Biochemist: The target is a YwqK family antitoxin from a Flavobacteriaceae toxin-antitoxin system, possibly just one domain of it: MKYIFTIALCFSITFGCAQIDTLQQKMLPMSATIEKPYKVGSVYYKKGTKTPYTGVLYGKFDNGKYLTLQEYKGGIGNGTYINYYENGNPKEVGTYIDNRVEGPVKLYHSNGKIKASGTFKHWKRRTGLWTFYDENGKQVKTISY

The starting design is a 75-residue minibinder: MPKNVSKRAVNRLFFQAFALLDESDPDKFEDLENKLSDIYEKLYDAKDSDTDALDSIAEELLELYAEVAAKRAAA

How does it sit on the target?

Structural biologist: Two helices lie mostly against target loops. The binder's Phe14 and Phe15, in helix 1, and Tyr40, in helix 2, gather around the target's Val40 and Trp123. Nearby, acidic binder residues pair with the target's Lys124, Arg125 and Arg126. These structures, and the direction of every shift in binding, are computed predictions that no measurement has confirmed.

Biochemist: What happens with arginine in place of the binder's Glu41?

Structural biologist: Glu41, in helix 2, rests against the target's His122 and hydrogen-bonds to it. The change is predicted to be harmless, with no gain, so it is not kept. Arginine still touches His122 but makes no hydrogen bond, and the binder's Tyr44 loses some contact with the target's Asp98 and Arg100. The bond to His122 seems dispensable.

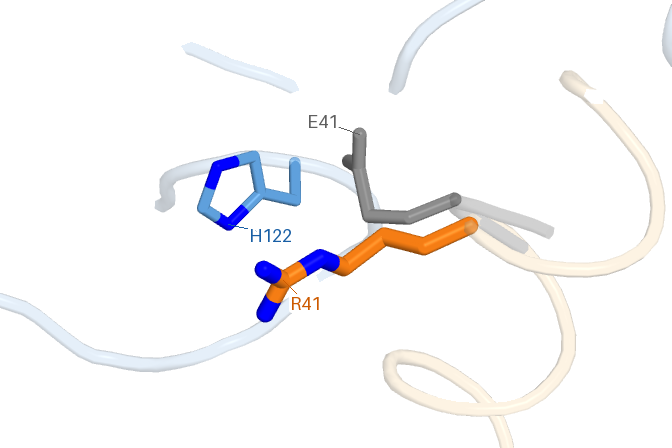
Arginine (orange) in place of Glu41 (gray), beside the target's His122 (blue). Only one of the repeated predictions is pictured each time, with dashes for its possible hydrogen bonds; the text counts only contacts that most of the models share.

Biochemist: And leucine in place of Arg8?

Structural biologist: Arg8, in helix 1, leans on the target's Pro37. Predicted binding stays level. Leucine makes the same contact, suggesting that a stretch of hydrocarbon suffices here, with or without a charge.

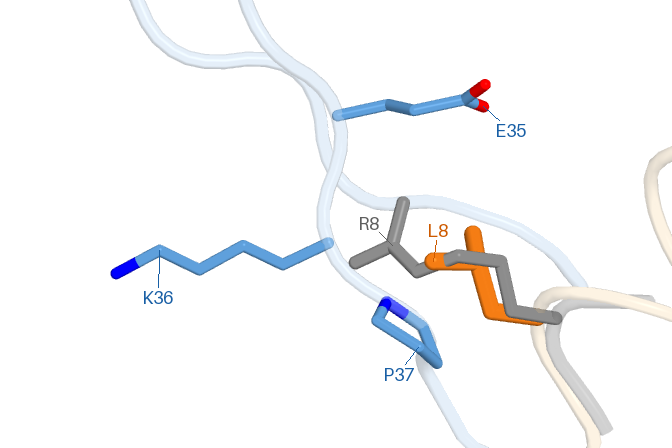
Leucine in place of Arg8, with the target's Glu35, Lys36 and Pro37.

Biochemist: What about glutamate in place of Asp38?

Structural biologist: Asp38 forms a salt bridge from helix 2 to the target's Arg125. Lengthening it is predicted to be harmless. Yet glutamate finds no lasting partner, and the binder's Asn34 and Glu30 let go of the target's Arg125 and Tyr145, respectively. The contacts don't explain why those losses are tolerated.

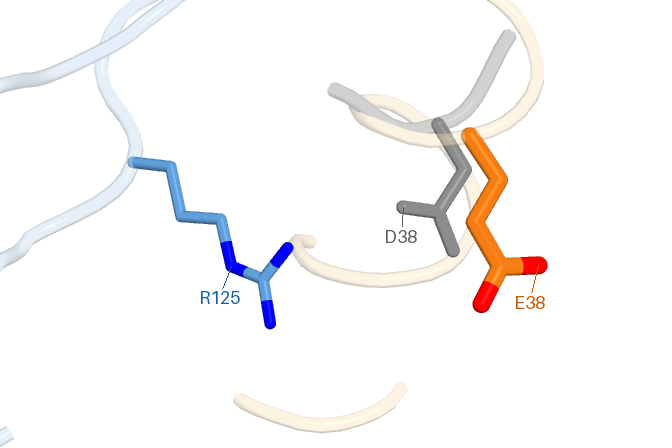
Glutamate in place of Asp38, with the target's Arg125.

Biochemist: How does aspartate in place of Phe18 fare?

Structural biologist: Phe18, in helix 1, lies against the target's Trp123 and Lys124. This change is predicted to be helpful, and the variant becomes the parent sequence, the basis for further changes and comparisons. Aspartate still touches Trp123, now hydrogen-bonds to it, and forms a salt bridge with Lys124, which the binder's Glu33 also reaches. A carboxylate probably suits this spot because it can satisfy polar groups that a phenyl ring mostly just covers.

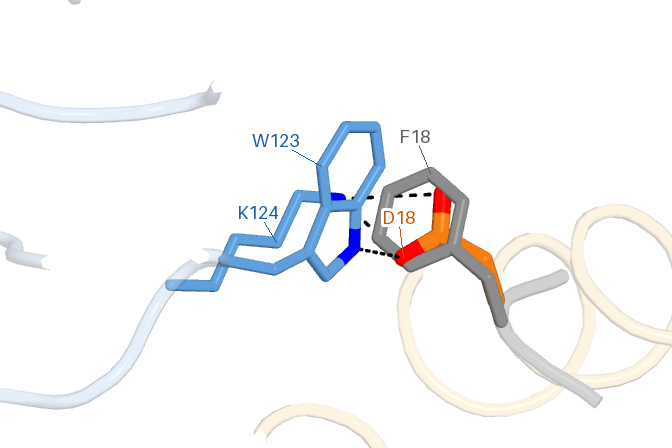
Aspartate in place of Phe18, with the target's Trp123 and Lys124.

Biochemist: What does histidine do in place of Asn34?

Structural biologist: Asn34, in helix 2, sits against the target's Arg125 and hydrogen-bonds to it through its own backbone. The prediction is neutral, so the parent sequence stands. Histidine preserves those contacts and adds hydrogen bonds to Arg125 and the backbone of the target's Arg126, while the binder's Glu33 moves from Lys124 to Arg126. The added bonds may only repay the cost of displacing water.

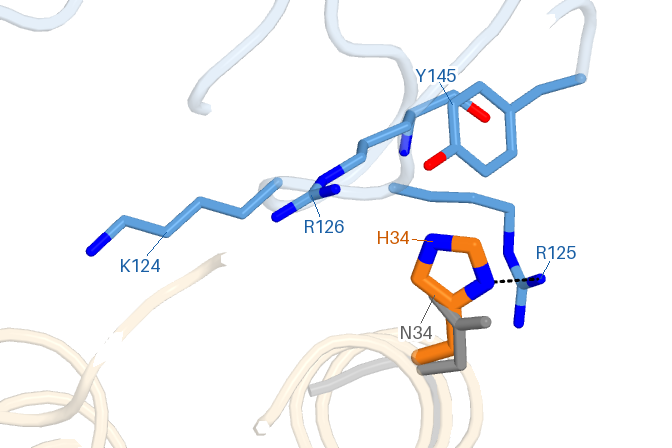
Histidine in place of Asn34, with the target's Lys124, Arg125, Arg126 and Tyr145.

Biochemist: And glutamate in place of Lys7?

Structural biologist: Lys7, in helix 1, runs alongside the target's Lys39 and hydrogen-bonds to its backbone. Reversing the charge is predicted to be harmless. Glutamate touches the target's Pro37 instead, and the binder's Asn11 slips off the target's Val40, so the lost contacts apparently contribute little.

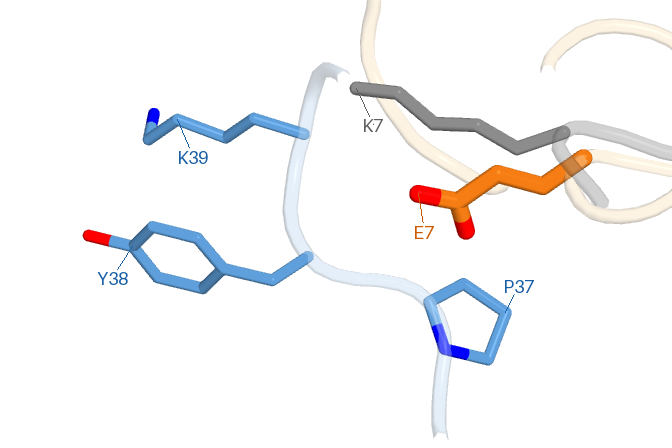
Glutamate in place of Lys7, with the target's Pro37, Tyr38 and Lys39.

Biochemist: What about leucine in place of Glu30?

Structural biologist: In the parent sequence, this helix 2 glutamate has a salt bridge to the target's Arg126, and both touches and hydrogen-bonds to its Tyr145. Leucine is predicted to be helpful and is carried forward with Asp18. It gives up the polar bonds but nestles against both residues. The tyrosine ring and arginine's hydrocarbon stem likely offer a surface better matched by a nonpolar side chain.

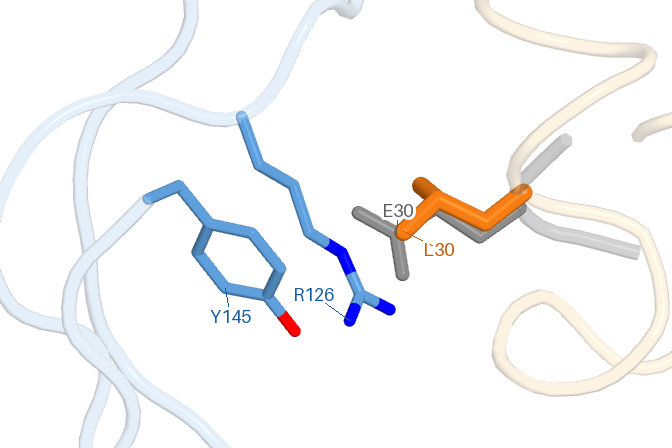
Leucine in place of Glu30, with the target's Arg126 and Tyr145.

Biochemist: How about proline in place of Glu41?

Structural biologist: At this stage Glu41 simply rests against the target's His122. The variant is predicted to bind about as well as the parent sequence. Proline has no stable contact with the target and often strains a helix, so, as with arginine, this position seems to add little.

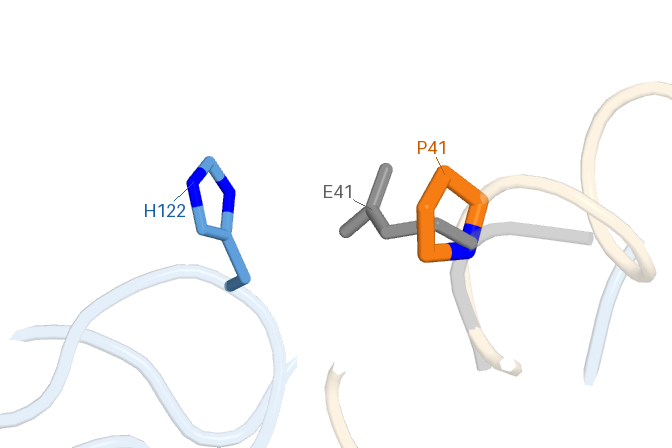
Proline in place of Glu41, with the target's His122.

Biochemist: And phenylalanine in place of Leu30?

Structural biologist: Leu30 lies against the target's Arg126 and Tyr145. The change is predicted to be harmful, so leucine stays. Phenylalanine touches the same residues, so the contacts alone give no reason. Perhaps the larger, rigid ring fits less well, making shape matter as well as hydrophobicity.

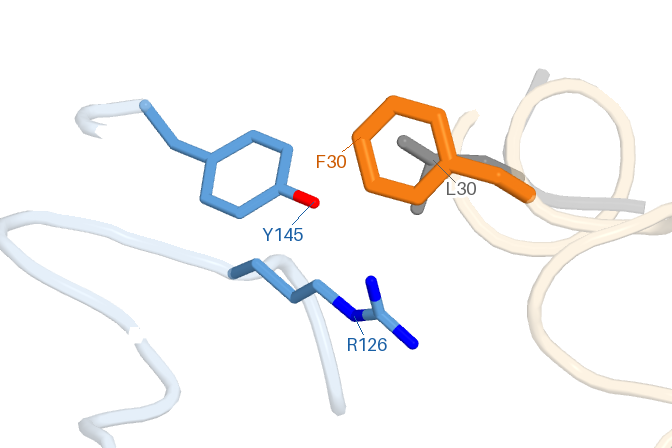
Phenylalanine in place of Leu30, with the target's Arg126 and Tyr145.

Biochemist: What happens with methionine in place of Phe15?

Structural biologist: From helix 1, Phe15 covers the target's Val40, Gly41 and Trp123. Methionine is predicted to be harmless, though no improvement. Of those partners it retains only Trp123. Elsewhere, the binder's Arg12 gains a salt bridge to the target's Glu35, while the binder's Asp22 nears the like-charged Glu92 of the target. Gains and losses may roughly cancel.

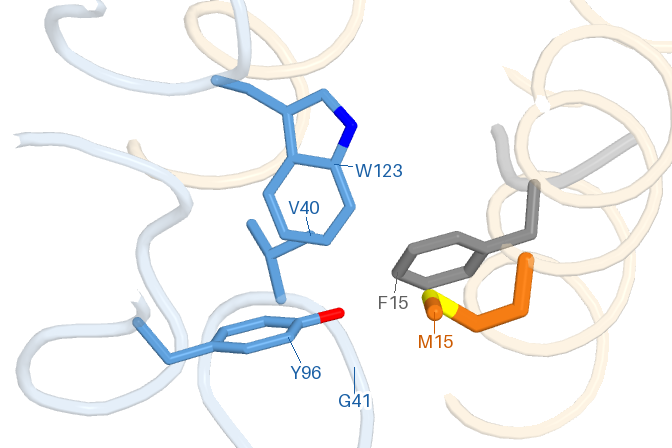
Methionine in place of Phe15, with the target's Val40, Gly41, Tyr96 and Trp123.

Biochemist: And threonine in place of Asn34?

Structural biologist: Asn34 still holds the target's Arg125 through close contact and a backbone hydrogen bond. Threonine is predicted to be harmful and is dropped. It only grazes Arg125, and the binder's Glu33 leaves the target's Lys124. Branching next to the backbone may keep threonine from lying along Arg125 as asparagine and histidine do. That is tentative, since the Glu38 variant loses the same Asn34 contacts without a predicted penalty.

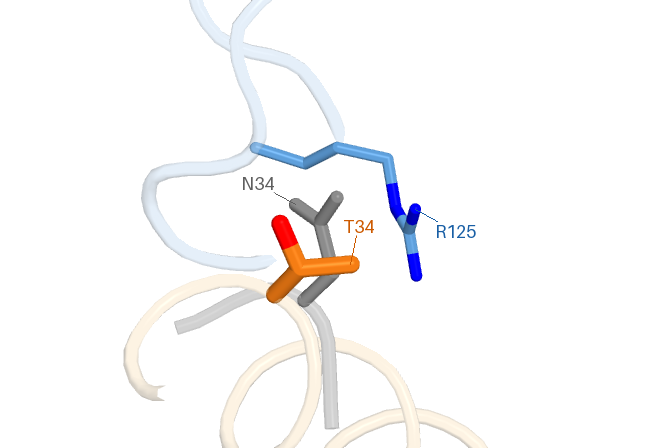
Threonine in place of Asn34, with the target's Arg125.

Biochemist: What does aspartate do in place of Glu33?

Structural biologist: Glu33 reaches from helix 2 to the target's Lys124. Shortening it leaves predicted binding essentially unchanged. Aspartate makes no persistent contact, which suggests that this one is incidental.

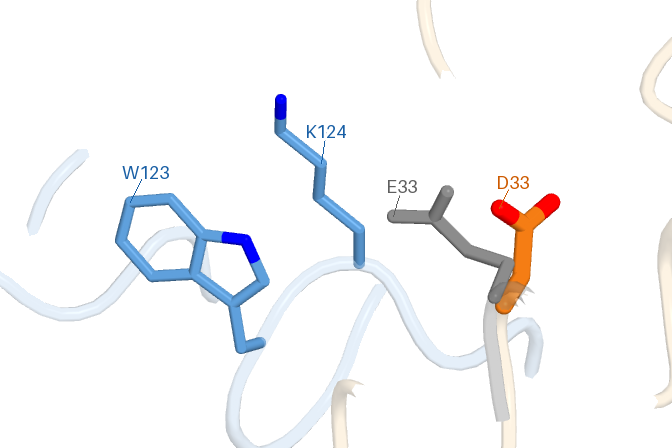
Aspartate in place of Glu33, with the target's Trp123 and Lys124.

Biochemist: And glutamate in place of Asp22?

Structural biologist: Asp22, in helix 1, forms a salt bridge with the target's Lys124. The change is predicted to be harmless and is not adopted. Glutamate keeps the bridge and hydrogen-bonds to the target's Asn83, but also approaches its Glu92, where repulsion may offset the gain.

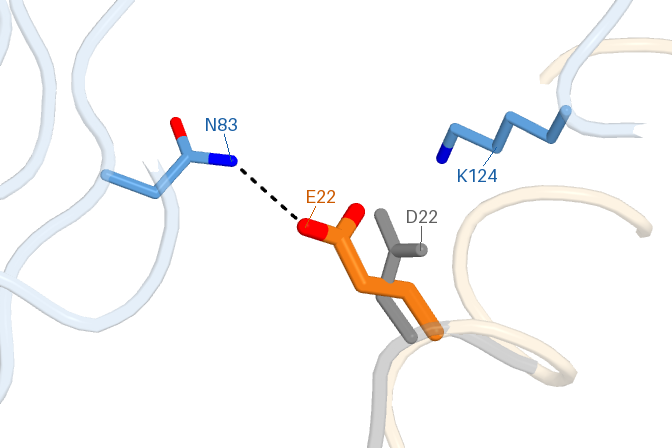
Glutamate in place of Asp22, with the target's Asn83 and Lys124.

Biochemist: How does leucine in place of Phe14 fare?

Structural biologist: Phe14, in helix 1, spans the target's Val40 and Trp123. This change is predicted to be harmful, so phenylalanine remains. Leucine merely brushes Val40, the binder's Phe15 loses both target residues, and its Asp18 loses the hydrogen bond to Trp123. New contacts with the target's Arg126 and Lys141 do not compensate. The ring probably seats this whole stretch of helix.

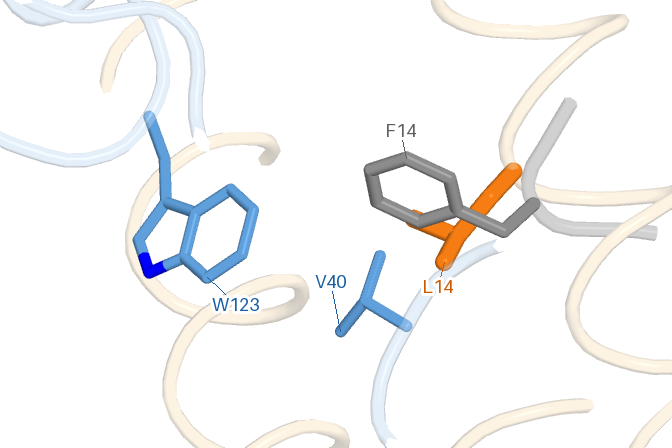
Leucine in place of Phe14, with the target's Val40 and Trp123.

Biochemist: What about tyrosine in place of Lys7?

Structural biologist: Lys7 still contacts the target's Lys39 and bonds to its backbone. Tyrosine is predicted to be harmful and is set aside. It touches the target's Pro37 and Lys39 and hydrogen-bonds to the backbone of Lys39 and Val40, but distant contacts rearrange: the binder's Asp22 trades the target's Lys124 for Lys91, and its Glu33 also leaves Lys124. Since glutamate is tolerated here, the likelier problem is a bulky ring shifting the binder, rather than the missing lysine.

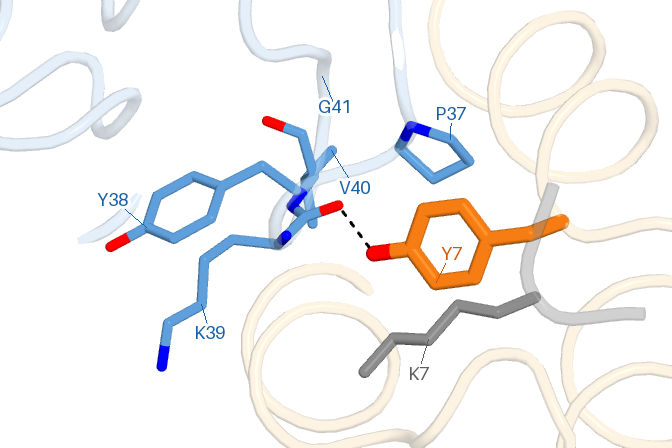
Tyrosine in place of Lys7, with the target's Pro37, Tyr38, Lys39, Val40 and Gly41.

Biochemist: And phenylalanine in place of Tyr40?

Structural biologist: The binder's Tyr40, in helix 2, sits among the target's Val40, Arg100 and Trp123. Removing its hydroxyl is predicted to be helpful, and the change joins the parent sequence. Phenylalanine keeps those contacts and adds the target's His122, while the binder's Tyr44 gains a hydrogen bond to the backbone of the target's Asp98. The hydroxyl has no bonding partner on the target, so the ring may settle better without it.

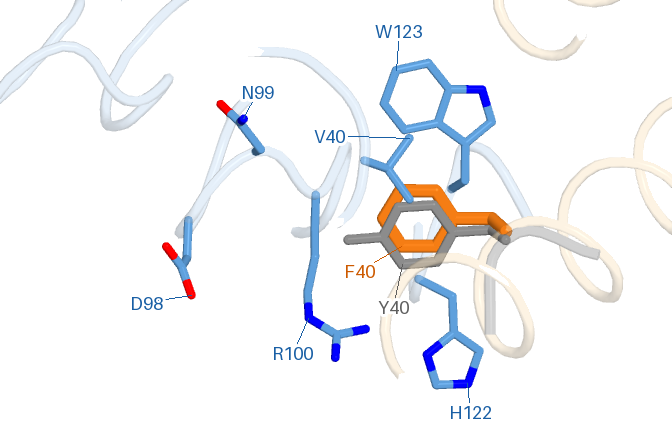
Phenylalanine in place of Tyr40, with the target's Val40, Asp98, Asn99, Arg100, His122 and Trp123.

Biochemist: Which variant ranks highest overall?

Structural biologist: The one combining Asp18, Leu30 and Phe40. It is predicted to bind far better than the starting design, and its interface is modelled with confidence: MPKNVSKRAVNRLFFQADALLDESDPDKFLDLENKLSDIFEKLYDAKDSDTDALDSIAEELLELYAEVAAKRAAA

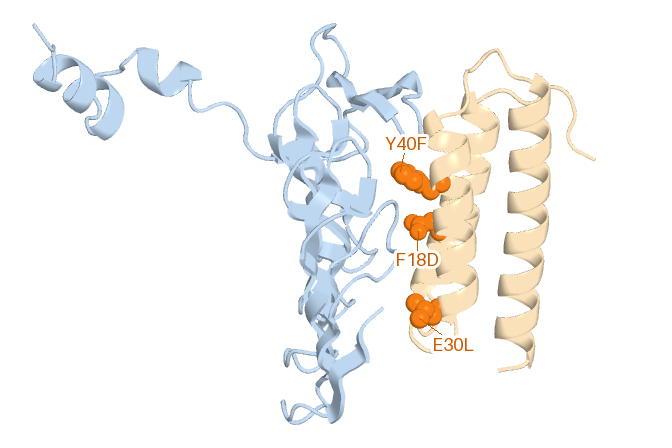
The final complex, with the target pale blue, the binder pale orange and the changed side chains as orange spheres.

Biochemist: So what does this target want from a binder?

Structural biologist: The predictions favor phenylalanines at binder positions 14 and 40, against the target's Val40 and Trp123, with methionine acceptable at 15. They favor aspartate at 18, bonding to the target's Trp123 and Lys124, and leucine at 30, against its Arg126 and Tyr145. At 34, either asparagine or histidine lies well along the target's Arg125.

They disfavor leucine at 14, threonine at 34, phenylalanine at 30 and tyrosine at 7. Binder positions 8, 22, 33, 38 and 41 tolerate the changes examined without benefiting, though 22, 33 and 38 stay acidic throughout. Extra hydrogen bonds alone do not ensure better predicted binding; the side chain apparently must also fit without unseating its neighbors.